Student: The target is a ketosteroid isomerase-like protein, or possibly one domain of it. Where does our minibinder sit?

Target: MESQHMNQSRTEADEPSKTTAEEDVRAASDQFYSALEEMMNGDAGPMAEIWSHEGDVTATTELGGREEGWDAISGSMEGVAAACTDGTATRTDQLIRVTGDLAYELCTESLSATLAGEPITWEHRATNIYRKEDGKWKIVHQHADRNPELAEKVADMDA

Starting binder: SPMTAAQLAARYERLEEERKAALREVRRDGGASEEQEIELRKIALKLFLPAFYHRQAAREEARQ

This is the structural model for those sequences.
């Protein structure tokens, strides 16, 4: 009796932890992409709010390589902020999956900015990994597909 | 032959050191003027992204 009366009215109760967690991760994604756009307009501060500051964070960017740890990642973000103006960032084709205290997001990022005086637009697939920390979802990893065309433009930008 | 990724990363490390030294010289007497800060920002805009790219490329080659 007791378990059934709770269960029969509770399709939403059986779903709310997944649905609520997915909504919370979607809100974290909204915050991350707002922060990304602000970074591409000169302010990396909002990124510090959505990223975990634990030592196990990583990033693999469209320019290649792997950054490890919050100190390296935040320093790179401050450098990007200093180098970019007129930034826009949008995501499409979003998919979110949540498993316990981990989540992943797949999307296509469409980006534009003025980089060292040159307006550039680029696009890639991205994977964002979130971890729930003290009740809040934080980015612990971002991957963007390599973009060799962007890399060529960037490699000689000081010329 | 073309420069290796390690040689390019070292080149950009030297350019960043030269920029830092120039900044210290400009600020020696209590800070840079507004014009000097604008010029230093233009240099940073031109150097950061190539420096970042070549540093990552050198790291990737070193793992071979």
């Amino acid at each position: 009796m007791e378990s059934q009366h709770m269960n029969q009215s509770r399709t939403e109760a059986d779903e709310p932890s997944k649905t609520t967690a997915e909504e919370d991760v979607r809100a974290a994604s909204d915050q991350f992409y707002s922060a990304l756009e602000e970074m591409m307009n000169g302010d990396a501060g909002p990124m510090a709010e959505i990223w975990s500051h634990e030592g196990d964070v990583t990033a693999t960017t469209e320019l290649g390589g792997r950054e490890e740890g919050w100190d390296a990642i935040s320093g790179s973000m401050e450098g990007v902020a200093a180098a970019c103006t007129d930034g826009t960032a949008t995501r499409t084709d979003q998919l979110i999956r949540v498993t316990g205290d981990l989540a992943y997001e797949l999307c296509t990022e469409s980006l534009s900015a003025t980089l060292a005086g040159e307006p550039i637009t680029w696009e890639h697939r991205a994977t964002n990994i979130y971890r729930k920390e003290d009740g809040k979802w934080k980015i612990v990893h971002q991957h963007a597909d390599r973009n060799p065309e962007l890399a060529e433009k960037v490699a000689d930008m000081d010329a | 032959s073309p420069m290796t990724a390690a040689q390019l990363a070292a080149r950009y490390e030297r350019l960043e050191e030269e920029r830092k030294a120039a900044l210290r010289e400009v600020r020696r007497d209590g800070g840079a003027s507004e014009e000097q800060e604008i010029e230093l920002r233009k240099i940073a805009l031109k150097l950061f992204l190539p420096a970042f790219y070549h540093r990552q490329a050198a790291r990737e080659e070193a793992r071979q």

Tutor: It lies mainly with its second helix across a largely nonpolar patch, including the target's L63, V80, A83, L115 and M157, bordered by the charged R66, E67 and D158. All structures and outcomes here are computed, so they are plausible but untested by experiment.

Student: What does Y12E+L45M do in the first trial?

Tutor: The binder's Y12 packs against and hydrogen-bonds to target D158, while its L45 rests on target A83 and A116. The pair ranks worse, with no reliable pose. Glutamate might repel D158, but either mutation could be responsible.

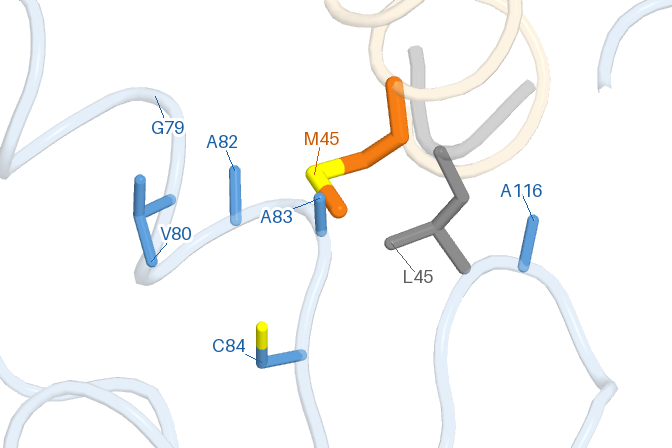
L45M laid onto the earlier pose near target A83 and A116, with the old side chain gray, the new one orange and target residues blue. Dashes in these pictures mark polar contacts in a single prediction; only those that persist from model to model count as bonds in the text.

Student: And L45F+Y53F?

Tutor: Alongside L45, this changes binder Y53, which lies against target L63, A151 and A155. It ranks worse, and the binder's placement becomes uncertain. The added bulk at 45 and the missing hydroxyl at 53 can't be separated here.

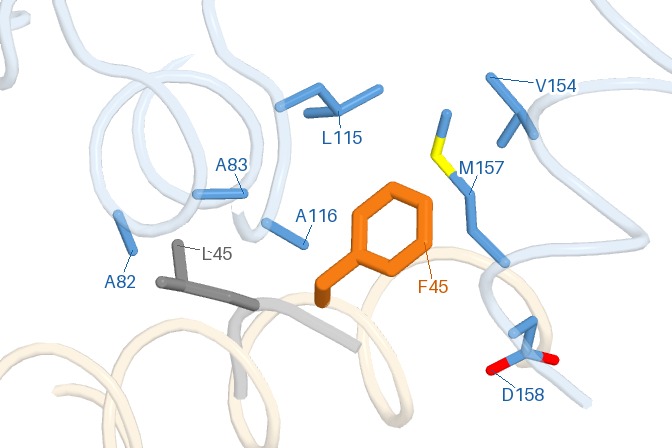
L45F near target A83, L115, A116 and M157.

Student: What about R41L?

Tutor: Binder R41 only grazes target A81, A82 and C84. Leucine ranks worse and leaves no dependable pose. So light a contact hardly explains that, though arginine's reach or charge may matter.

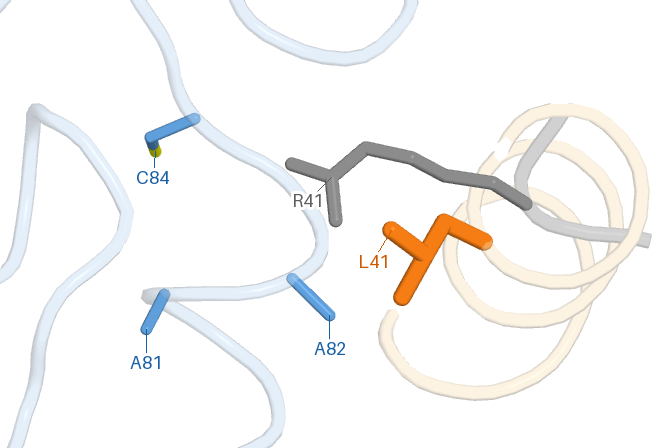
R41L beside target A81, A82 and C84.

Student: How does L45M+F52T fare?

Tutor: L45 sits on the target's alanines, and binder F52 covers target L63 and E67. This ranks worse, without a settled pose. Threonine would cover less surface than the ring, but methionine may share the blame.

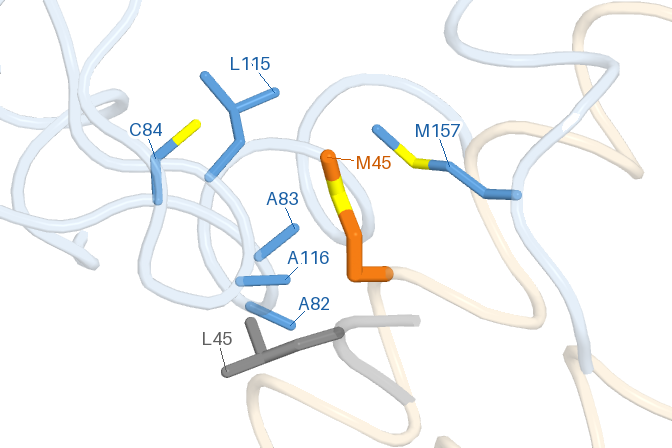
L45M near target A83, L115, A116 and M157.

Student: What happens with R14E?

Tutor: R14, in the binder's first helix, has no lasting contact with the target. Reversing its charge ranks better and gives us the current lead. E14 makes no steady contact either, but the pose shifts. Binder R41 now packs on target A83 and T85, and binder K42 on A116, while Y12 leaves D158 and L49 leaves A83. The benefit seems indirect.

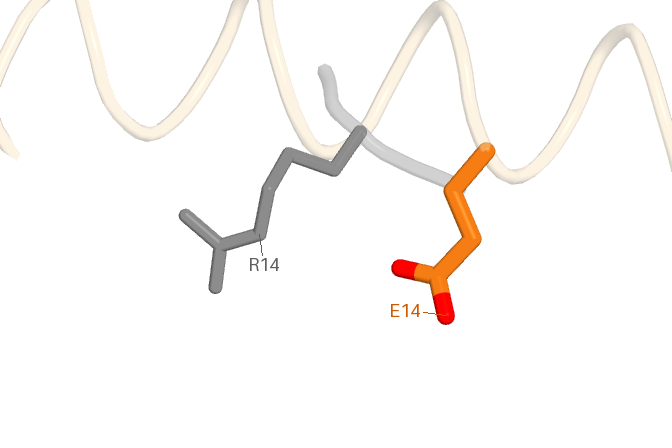
R14E, with no target residue close enough to draw.

Student: On that lead, what about R41W+F52R?

Tutor: R41 now lies against target A83, T85 and A116, and F52 still covers L63 and E67. The combination ranks far worse, with no clear placement. A rigid ring at 41 or a charge beside the target's leucine could each be a poor fit.

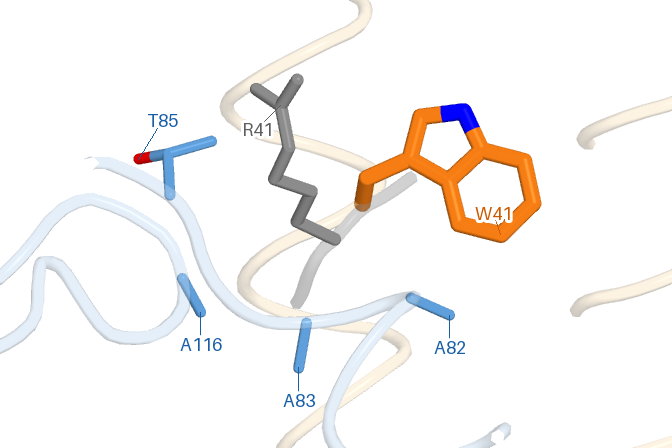
R41W laid onto the earlier pose near target A83, T85 and A116.

Student: And H54K?

Tutor: Binder H54 hydrogen-bonded to the backbone of target A155 at the start, but has no stable partner in the current lead. The ranking is about the same, so we keep histidine. Lysine finds no partner either, which probably explains the indifference.

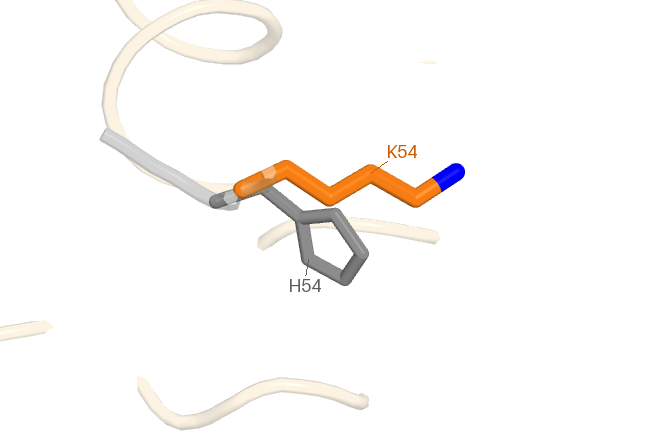
H54K, with no target residue close enough to draw.

Student: What does A58K do?

Tutor: Binder A58 also lacks a steady target contact. This one ranks better and joins R14E in the current lead. K58 gains no contact itself. Binder F52 moves from target L63 to G65, and binder F48 and R55 both lose touch with target S76. Those changes don't explain the gain.

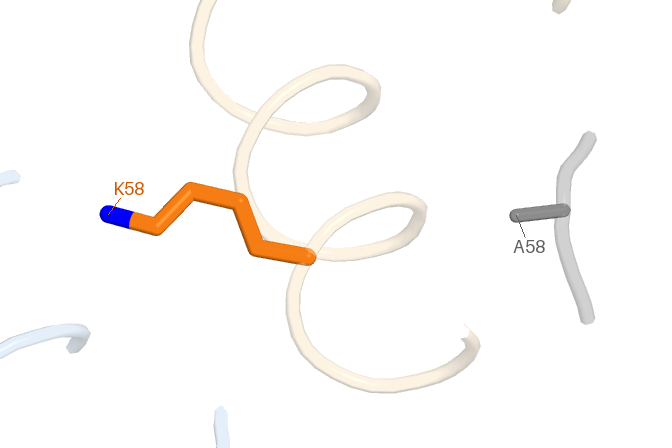
A58K, with the old binder laid onto the new pose and no target residue close enough to draw.

Student: How about A44Q?

Tutor: Binder A44 nestles against target A82 and A83. Glutamine ranks far worse, and no convincing pose remains. Facing alanines let helices approach closely, so a longer polar side chain probably has no room.

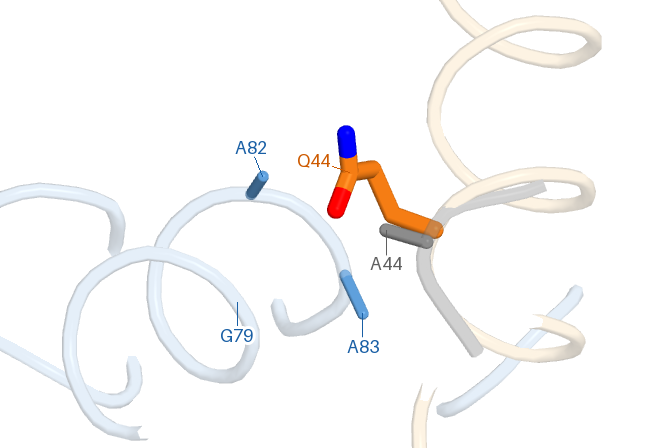
A44Q beside target G79, A82 and A83.

Student: And R55Y?

Tutor: Binder R55 forms a salt bridge with target E67 and leans on A72. With tyrosine the design ranks far worse and can't be placed reliably. A neutral ring cannot replace that charge pairing, which is the likely cost.

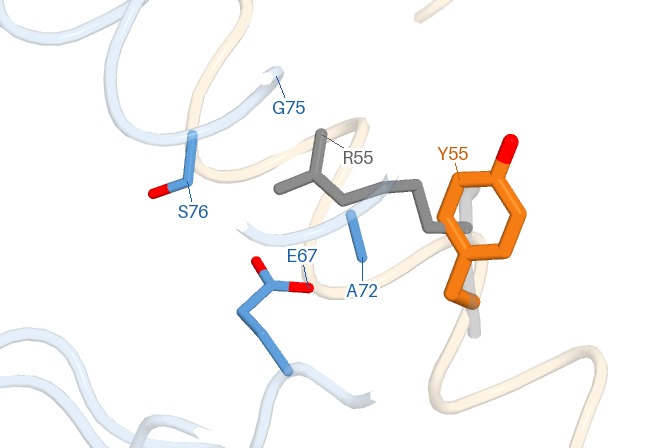
R55Y laid onto the earlier pose near target E67, A72 and S76.

Student: What does L45M do by itself?

Tutor: In the current lead, L45 packs against target L115, A116 and M157. Methionine ranks far worse, leaving the pose unresolved. Both residues are hydrophobic, so leucine's compact, branched shape seems to matter.

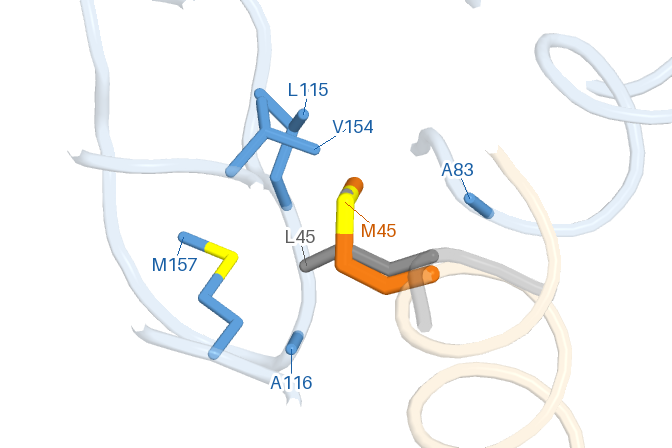
L45M among target L115, A116 and M157.

Student: And L45F alone?

Tutor: It replaces the same leucine in the same nonpolar nook, and it too ranks far worse, with no trustworthy pose. The ring may be too broad, just as methionine may be too long and flexible.

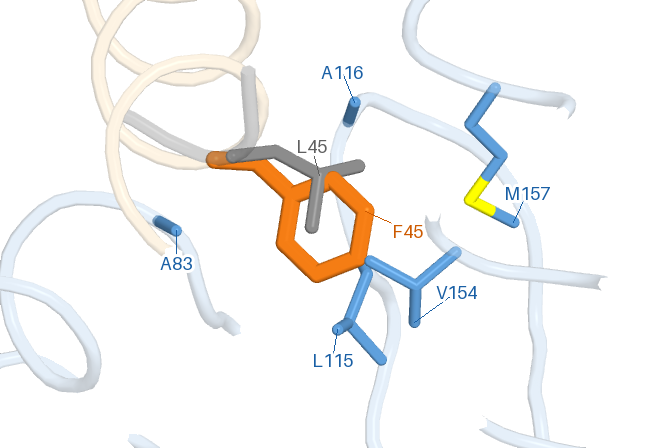
L45F among target L115, A116 and M157.

Student: What about R27E+P50A?

Tutor: Neither binder residue touches the target steadily in this lead, although P50 began against M157 and D158. Together they rank far better, and both enter the current lead. The new residues make no steady contacts themselves. Binder R11 hydrogen-bonds to the backbone of target D158, L49 trades A155 for D158, and F48 regains S76. Meanwhile F52 loses G65 and R59 stops packing on E68. Removing a proline may regularize the second helix, but neither mutation can be credited alone.

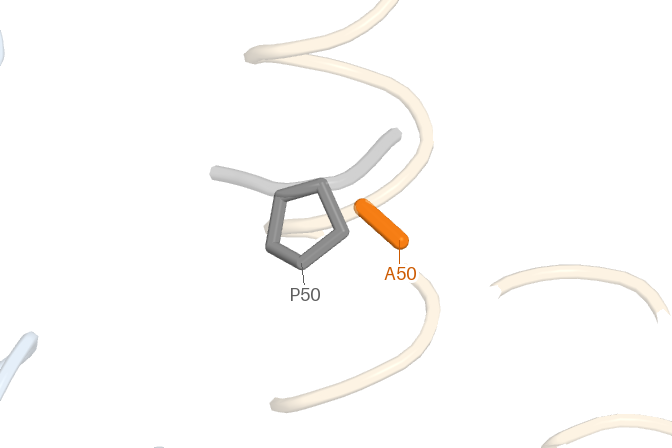
P50A, with no target residue close enough to draw.

Student: How does R41D fare?

Tutor: R41 rests on target A83 and T85. Aspartate ranks worse. It merely brushes A82 and A116, while binder R11 loses its backbone bond to D158 and L45 loses A116. A short acidic side chain apparently can't stand in for a long basic one.

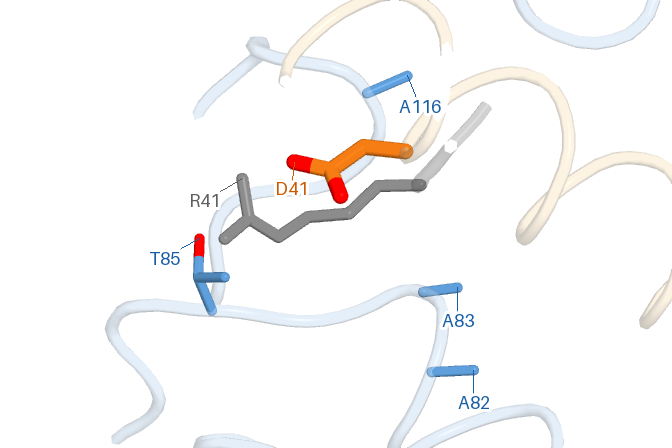
R41D near target A82, A83, T85 and A116.

Student: And Y53K?

Tutor: By now Y53 only skims target L63. The variant ranks about level, and tyrosine stays. Lysine does form a salt bridge with target D158, but such pairs often add little when water competes for both charges.

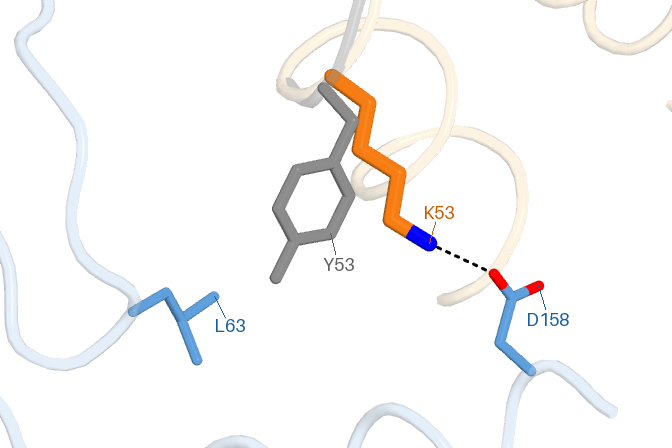
Y53K with target L63 and D158.

Student: What about R41V+R55M?

Tutor: R41 lies on target A83 and T85, while R55 pairs with E67, packs on A72 and again hydrogen-bonds to S76. The double mutation ranks far worse and yields no firm pose. Valine lacks reach and methionine can't form the salt bridge, so either could contribute.

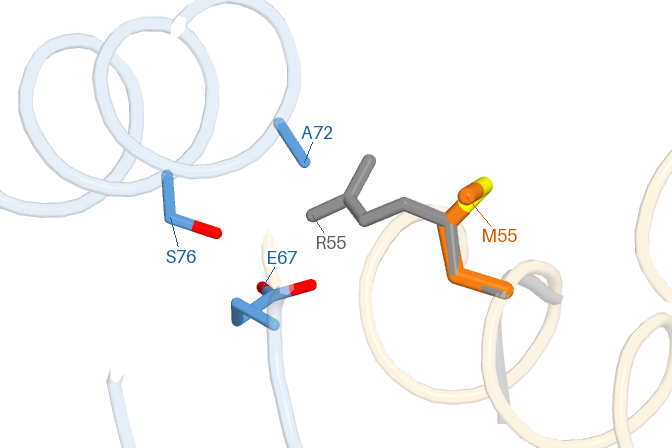
R55M laid onto the earlier pose near target E67, A72 and S76.

Student: And R41K?

Tutor: Again we replace the arginine on target A83 and T85. The ranking is essentially unchanged, and the lead keeps arginine. Lysine preserves both contacts. Set beside leucine and aspartate, that suggests this position favors length with a positive tip.

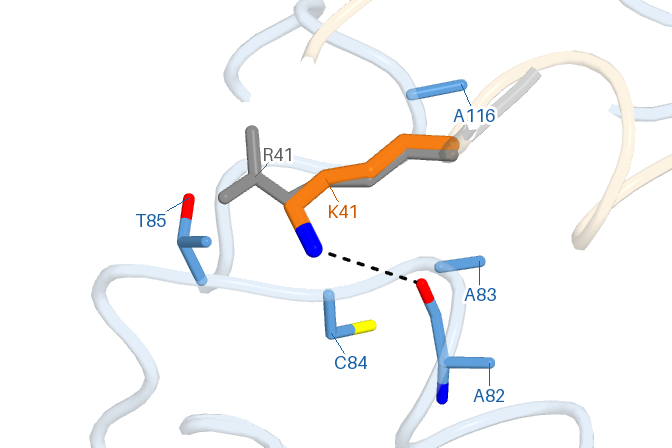
R41K near target A83 and T85.

Student: What does K42E+K46D do?

Tutor: Binder K42 packs on target A116, and K46 on D158. Making both acidic ranks far worse, with no credible pose. Aspartate at 46 could repel D158, though the mutation at 42 may also matter.

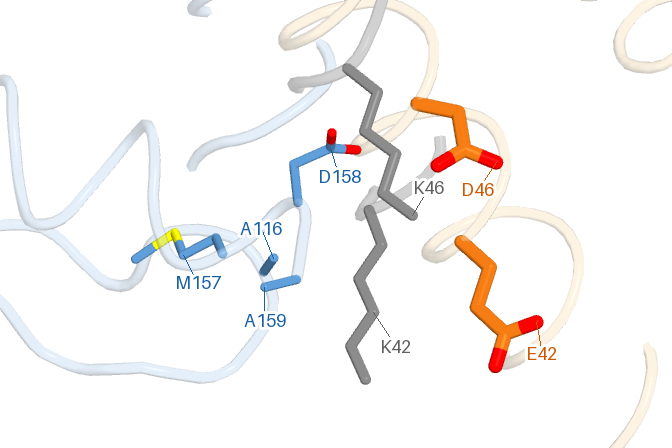
K42E+K46D near target A116, M157, D158 and A159.

Student: Which design is best overall?

Tutor: The one with R14E+R27E+P50A+A58K. It ranks far better than the start and has a confidently predicted interface, although none of those four residues steadily touches the target.

Final binder: SPMTAAQLAARYEELEEERKAALREVERDGGASEEQEIELRKIALKLFLAAFYHRQAKREEARQ

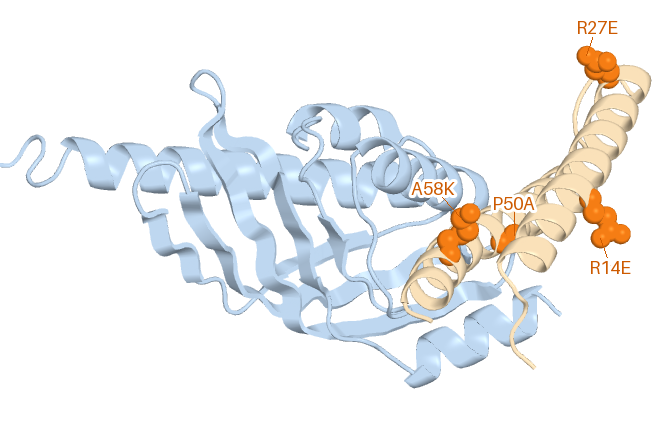
The final complex, with the target pale blue, the binder pale orange and side chains that differ from the start as orange spheres.

Student: So what does this target want from a binder?

Tutor: The predictions favor a closely fitted nonpolar face on the second helix. That means a small residue at binder position 44 against target A82 and A83, and leucine at 45 against L115, A116 and M157. Binder F48 covers target L63, S76, G79 and V80, L49 meets V154 and D158, and F52 covers L63 and E67, though none of these three is tested alone.

Around that face, they favor long basic side chains: arginine or lysine at 41, and arginine at 55 for target E67. The final model also places binder R11 and K46 by target D158, K42 on A116, Q56 and R59 at the backbone of R66, and R59 beside E68.

They disfavor glutamine at 44, methionine or phenylalanine at 45, leucine or aspartate at 41, tyrosine at 55, and acids at 42 and 46 together. With the interface residues preserved, the predicted gains come from positions outside direct contact.